# Designing a nanobody against a Methylotenera antitoxin domain protein

The target is the antitoxin Xre/MbcA/ParS-like toxin-binding domain-containing protein from Methylotenera sp.

Target sequence: MPTEFESTIQFKQLRTLAVETFGSESKADQWLNTFHISLSGTPLSVAETSTGMIEVKKILNAIGYGGVA

Starting nanobody, numbered sequentially along the chain: DVQLVESGGGLVQPGGSLRLSCAYSGSGYRILIVDWYRQAPGKERELVAGIIFRSSGYADSTNYADSVKGRFTISRDSAKNTVYLQMNSLKPEDTAVYYCNALAARGIFAGEYWGQGTQVTVSS

Folding the sequences together gives this model.
Amino acid sequence: MPTEFESTIQFKQLRTLAVETFGSESKADQWLNTFHISLSGTPLSVAETSTGMIEVKKILNAIGYGGVA
Amino acid sequence: DVQLVESGGGLVQPGGSLRLSCAYSGSGYRILIVDWYRQAPGKERELVAGIIFRSSGYADSTNYADSVKGRFTISRDSAKNTVYLQMNSLKPEDTAVYYCNALAARGIFAGEYWGQGTQVTVSS
């Protein structure tokens, strides 16, 4: 069952950006649920706050621009 | 830096329409996402609609809050560096200050930018 956050417009937008960044839904979902030391949490959990959402999106931009994951 | 300037707010009767504009500028920046937020008195600012700028050959991705689906449409005109929010079938509950928000990048670095807000009042 998806969480309440996962049905929000904020999450749907984030996931769309992640899918675009990684080129697949599978890789995007895996990334969203994998612990990131720079975030001290998973991107999904960090994105539940407005400040965290912005930081997660900034990381996605950097991945897409630099080609690193 | 990126600058955002909203316009198009005003007073309208229930059932009416308004189109908000968010003009963006910033040499060397790539716009990634433009969102419209709104904040009614005593309430938290809420995301109303968003548009992800897709690169060549792809349609932009749009998302809407359930409360505005079917009534509001977000779009953009890149030649005019402007994002629009077309608001139809307006209700008193839509009364709020509407803010344009952008995530924009120069290379690997991205930043969040806000406009000043424009008042929308829906009243009999």

All structures and binding effects here come from computer prediction, not laboratory measurement.

## CDR1 and CDR2

What is the predicted verdict on p.Asp35Leu with p.Arg54Thr? In the binder, Asp35 (CDR1) hydrogen-bonds to target Gln13, and Arg54 (CDR2) forms a salt bridge with target Glu20.

Strongly detrimental, so the starting design remains the parent sequence. No reliable pose emerges. Leucine cannot make the side-chain hydrogen bond and threonine has no charge, so either edit could be responsible.

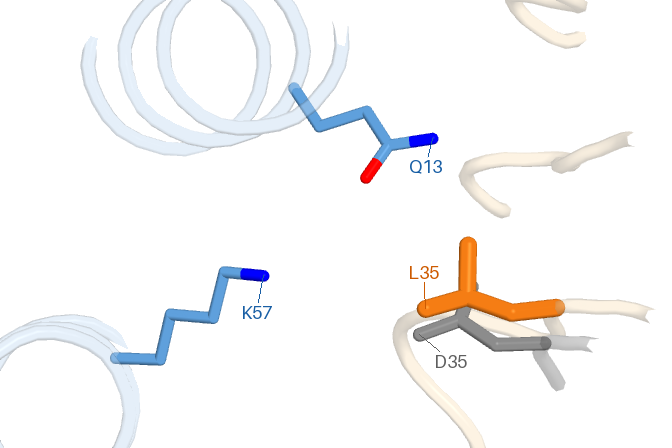
Edit p.Asp35Leu near target Gln13 and Lys57, with old side chains gray, new ones orange and target residues blue. Here and below, any dashes link polar atoms that lie close in one sampled model; some don't hold up in repeat predictions, and the text doesn't count them.

What is the expected outcome of p.Val34Thr with p.Ile52Thr? Val34 (CDR1) has no consistent target contact, while Ile52 (CDR2) rests against target Gln13, Thr16 and Leu17.

Probably much diminished binding. The complex cannot be placed with confidence. Added polarity might disturb the loop's support at 34, though the edits cannot be separated here.

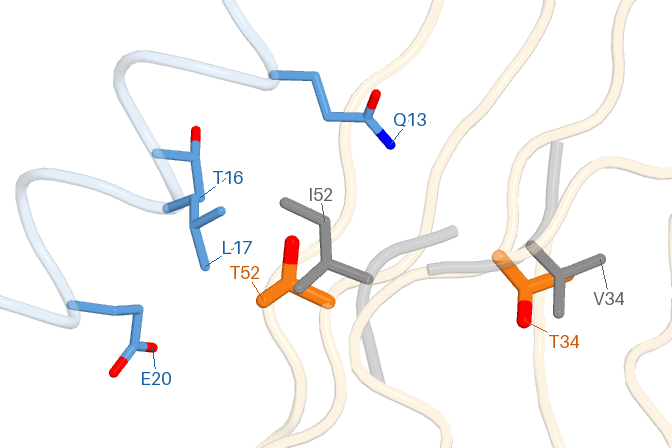
Edits p.Ile52Thr and p.Val34Thr with target Gln13, Thr16, Leu17 and Glu20.

## CDR3 and its neighbours

Is p.Ala110Tyr predicted to bind more strongly than the parent sequence? Ala110, in CDR3, lies against target Asn61.

No, far more weakly. The binding position becomes uncertain, perhaps because a large, rigid ring does not fit here.

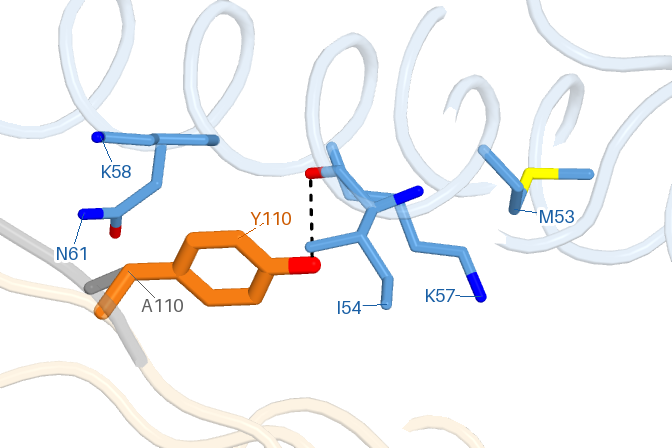
Edit p.Ala110Tyr with target Lys57, Lys58 and Asn61.

Do p.Asp35Leu and p.Ile108Thr raise, lower or preserve predicted binding? Asp35 bonds to target Gln13. Ile108 (CDR3) touches target Ala62 and Tyr65, and its backbone hydrogen-bonds to target Asn61.

They lower it sharply, leaving no dependable pose. Losing a polar partner and shrinking a hydrophobic contact could both contribute.

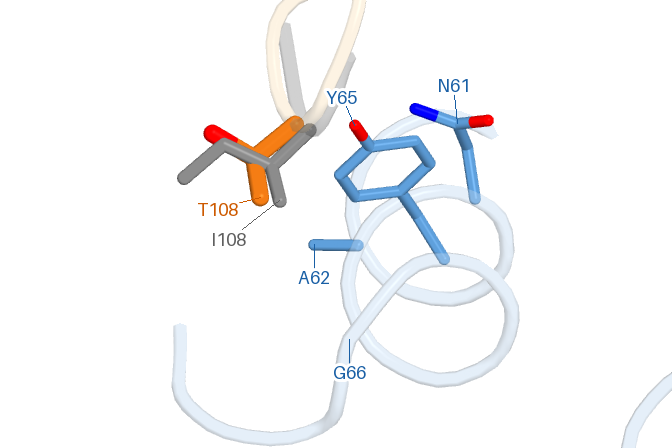
Edit p.Ile108Thr with target Asn61, Ala62, Tyr65 and Gly66.

What is the predicted verdict on p.Leu103Asp with p.Ala110Gln? In CDR3, Leu103 leans on target Lys57 and Ala110 on target Asn61.

Neutral, and neither edit is kept. Asp103 forms a salt bridge with Lys57, and Gln110 reaches Lys57 and Asn61. Binder Ile33 and Arg54 gain packing elsewhere, but CDR1 loses its contacts with Lys57 and Asn61, so gains and losses may cancel.

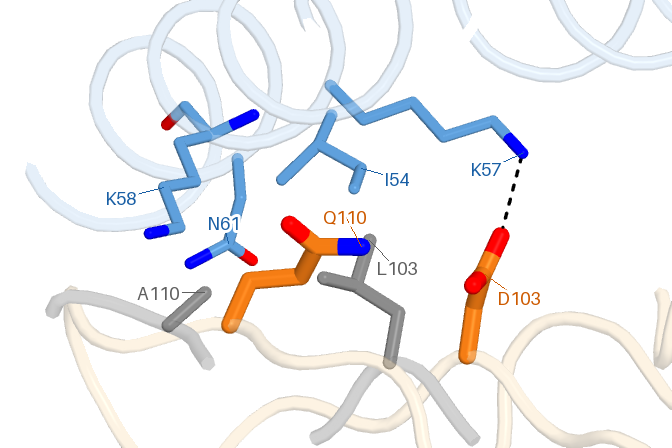
Edits p.Ala110Gln and p.Leu103Asp with target Ile54, Lys57, Lys58 and Asn61.

What is expected from p.Ile108Thr alone? Ile108 covers target Ala62 and Tyr65 and bonds through its backbone to target Asn61.

Probably diminished binding. Thr108 keeps the bond and Tyr65 but loses Ala62, suggesting that hydrophobic coverage matters. The drop is milder than with p.Asp35Leu included, which implicates Leu35 too.

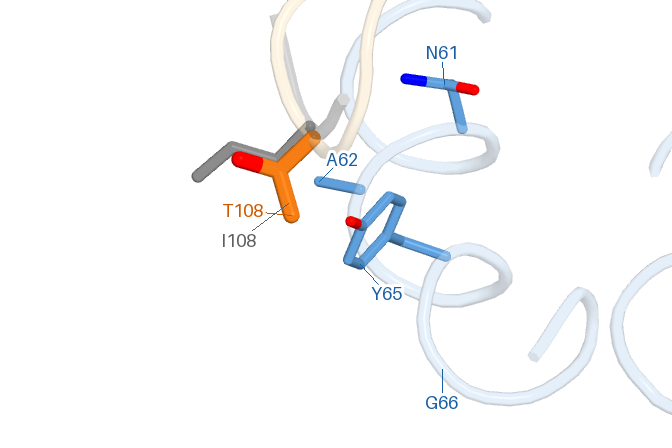
Edit p.Ile108Thr beside target Asn61, Ala62, Tyr65 and Gly66.

Is the candidate carrying p.Asp35Trp and p.Leu103Pro predicted to be stronger? The old residues contact target Gln13 and Lys57, respectively.

No, much weaker, with no convincing pose. Tryptophan may crowd Gln13, and proline may distort the CDR3 backbone.

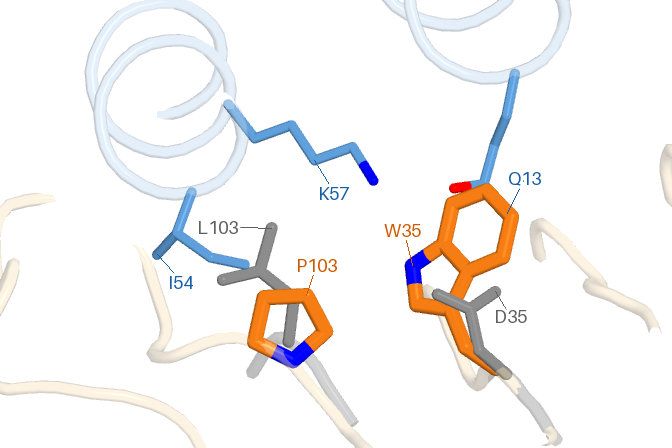
Edits p.Asp35Trp and p.Leu103Pro, laid onto the earlier design's pose, with target Gln13, Ile54 and Lys57.

Do p.Ile108Phe and p.Ala110Leu raise, lower or preserve predicted binding? Ile108 meets target Asn61, Ala62 and Tyr65, while Ala110 meets only Asn61.

They raise it, and this candidate becomes the parent sequence. Phe108 retains those contacts and adds target Gly66, while Leu110 extends to target Lys57 and Lys58. Both plausibly bury more helix surface, including the lysines' hydrocarbon stems, but neither earns separate credit. Binder Ser55 also gains hydrogen bonds to target Glu20, and CDR1 trades Lys57 and Asn61 for Leu17.

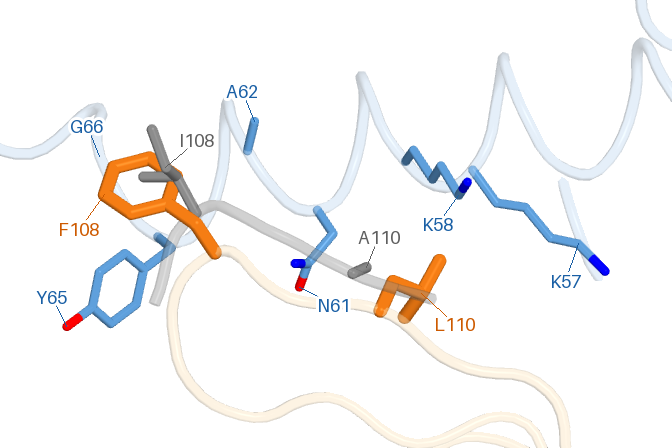
Edits p.Ile108Phe and p.Ala110Leu with target Lys57, Lys58, Asn61, Ala62, Tyr65 and Gly66.

## The loops around target Gln13 and Glu20

What is the predicted verdict on p.Ile33Asn with p.Gly50Asn? Ile33 (CDR1) sits against target Gln13 and Leu17, and Gly50 (CDR2) only grazes Gln13.

Strongly detrimental. Asn33 hardly reaches its partners, Asn50 merely brushes target Ile9 and Gln13, and binder Leu103 loses target Lys57. Lost hydrophobic packing at 33 or crowding at 50 could explain this.

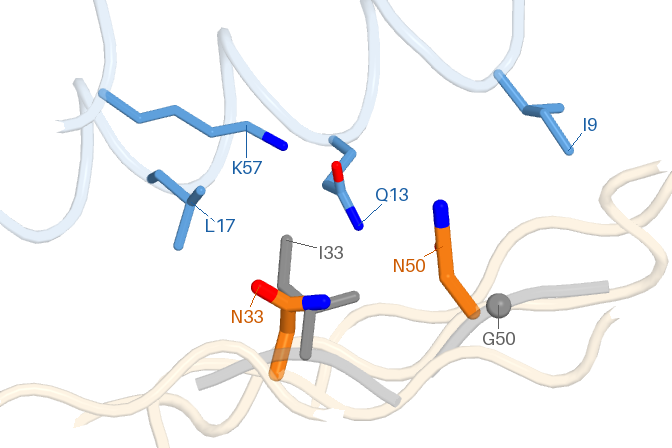
Edits p.Ile33Asn and p.Gly50Asn with target Ile9, Gln13, Leu17 and Lys57.

What is the expected outcome of p.Ser55Arg? Ser55, in CDR2, rests on target Glu20 and hydrogen-bonds to it through both backbone and side chain.

Probably improved binding, and the edit joins the parent sequence. Arg55 gives up the side-chain bond but keeps the other contacts, and binder Arg54 gains packing against Glu20. Extra positive charge beside this acidic residue likely helps.

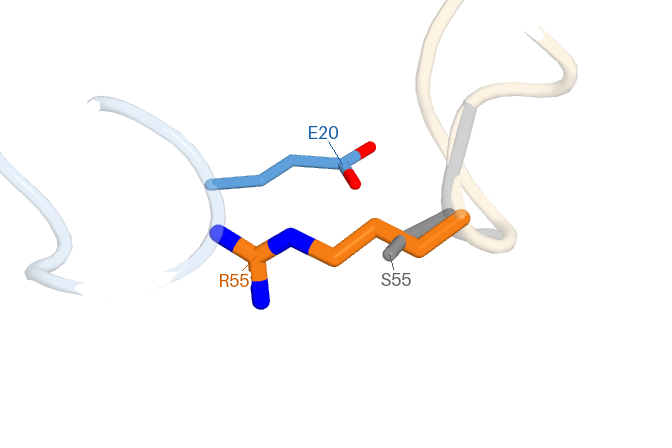
Edit p.Ser55Arg with target Glu20.

Is p.Asp35Ala with p.Ala105Ser predicted to be stronger? Asp35 bonds to target Gln13, while Ala105 (CDR3) skims target Asn61.

No, far weaker. Ala35 makes no lasting contact, and Ser105 remains marginal. The missing hydrogen bond is the likelier cause, though it is not isolated.

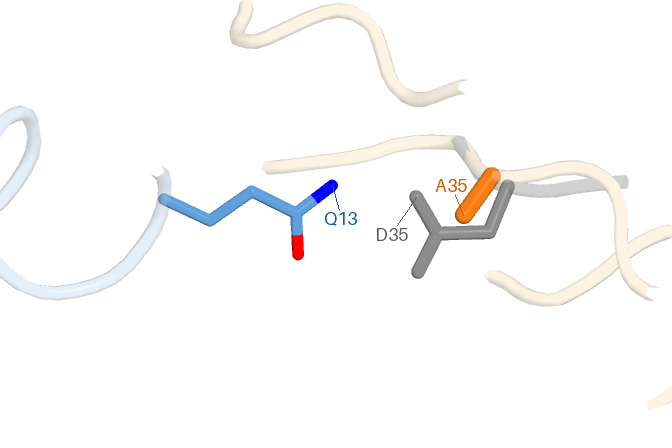
Edit p.Asp35Ala with target Gln13.

Do p.Ile52Tyr and p.Gly107Trp raise, lower or preserve predicted binding? Ile52 now touches target Gln13 and Thr16, and the backbone of Gly107 (CDR3) hydrogen-bonds to target Asn61.

They lower it greatly, and no trustworthy pose remains. Either ring could be too bulky, and replacing glycine also restricts the loop's shape.

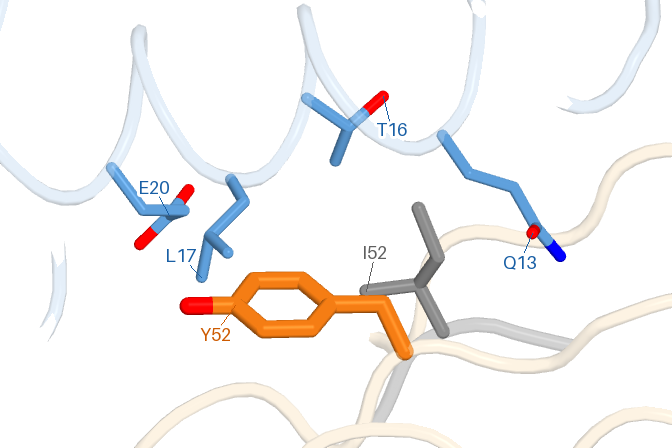
Edit p.Ile52Tyr with target Gln13, Thr16, Leu17 and Glu20.

What is the predicted verdict on p.Ile52Trp, which replaces the side chain lying against target Gln13 and Thr16?

Strongly detrimental. The pose is again unresolved. With only one edit involved, this suggests that position 52 lacks room for a large ring.

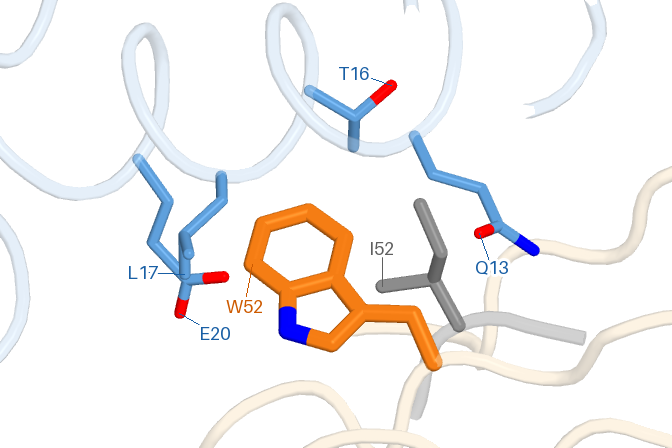
Edit p.Ile52Trp with target Gln13, Thr16, Leu17 and Glu20.

What is expected from p.Asp35His with p.Ile52Asn? Asp35 bonds to target Gln13, and Ile52 contacts Gln13 and Thr16.

Probably much diminished binding, without a credible pose. Histidine can hydrogen-bond but may have the wrong shape, and asparagine lacks isoleucine's branching next to the backbone.

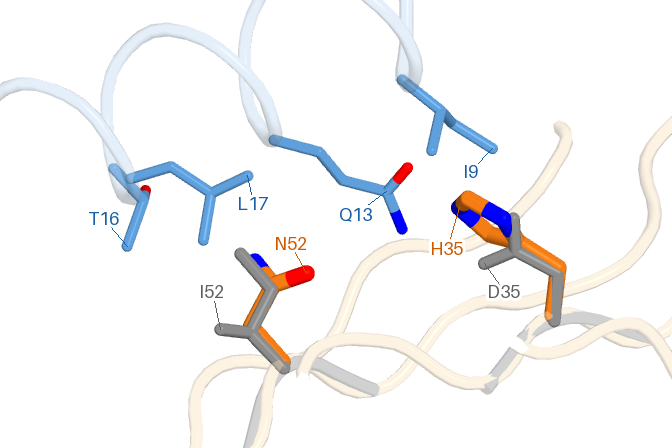
Edits p.Ile52Asn and p.Asp35His, laid onto the earlier design's pose, with target Ile9, Gln13, Thr16 and Leu17.

Is p.Asp35Asn with p.Ile52Thr predicted to be stronger? The same contacts are at stake: target Gln13 for both residues, and Thr16 for Ile52.

Yes, stronger, and both edits enter the parent sequence. Asn35 preserves the hydrogen bond, Thr52 keeps only Thr16, and binder Arg55 loses packing on target Glu20. These contacts do not explain the gain, although shedding a partly buried charge at 35 might. The earlier poor result with Thr52 may reflect Thr34 or the different parent sequence.

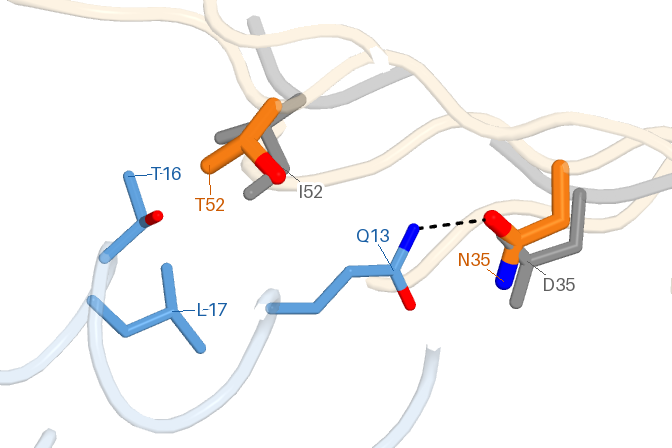
Edits p.Ile52Thr and p.Asp35Asn with target Gln13, Thr16 and Leu17.

Do p.Ile33Leu and p.Leu110Val raise, lower or preserve predicted binding? Ile33 touches target Gln13 and Leu17, and Leu110 spans target Lys57, Lys58 and Asn61.

They lower it, so neither is kept. Leu33 retains both partners and binder Thr52 gains Leu17, but Val110 no longer reaches Lys57. That shorter reach is a plausible cause, although Leu33 may contribute.

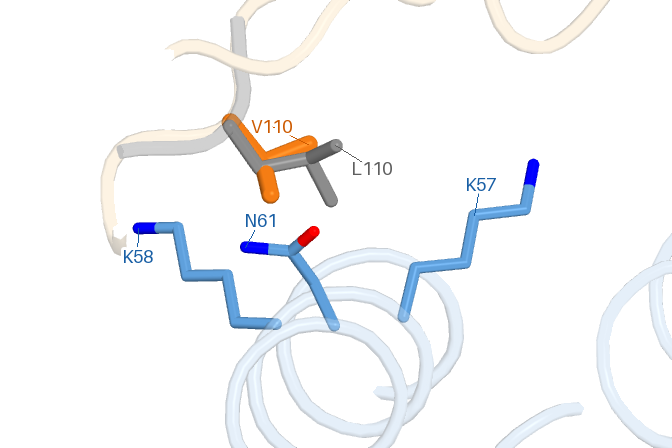
Edit p.Leu110Val with target Lys57, Lys58 and Asn61.

## The whole interface

The best design carries p.Asp35Asn, p.Ile52Thr, p.Ser55Arg, p.Ile108Phe and p.Ala110Leu. It is predicted to bind far better than the start, with a confidently modelled interface.

Final sequence: DVQLVESGGGLVQPGGSLRLSCAYSGSGYRILIVNWYRQAPGKERELVAGITFRRSGYADSTNYADSVKGRFTISRDSAKNTVYLQMNSLKPEDTAVYYCNALAARGFFLGEYWGQGTQVTVSS

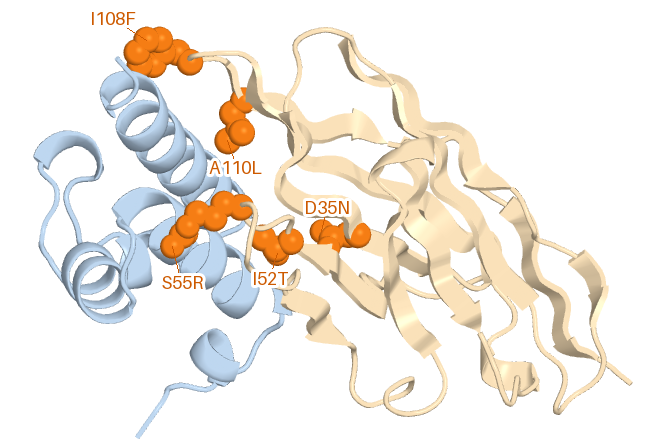
The final complex, with the target pale blue, the binder pale orange and side chains that differ from the start as orange spheres.

Along the target helix running from Ile9 to Glu20, the predictions favor a compact hydrogen-bonding partner for Gln13 at binder position 35, with asparagine in the best design. They also favor hydrophobic Ile33 against Leu17 and a small branched residue at 52 against Thr16. Binder Arg54 and Arg55 both form salt bridges with Glu20 in the final model, while the unedited framework residues Leu47 and Asn63 cover Ile9.

Along the target's Lys57 to Gly66 stretch, the predictions favor broad hydrophobic coverage from binder Phe108 and Leu110, with Leu103 beside Lys57. The backbones of binder residues 107 and 108 hydrogen-bond to target Asn61.

They argue against tryptophan at 52, tyrosine at 110, threonine at 108 and leucine at 35. Less certainly, because the edits came in pairs, they also disfavor alanine or rings at 35, tyrosine or asparagine at 52, asparagine at 33 or 50, proline at 103 and tryptophan at 107.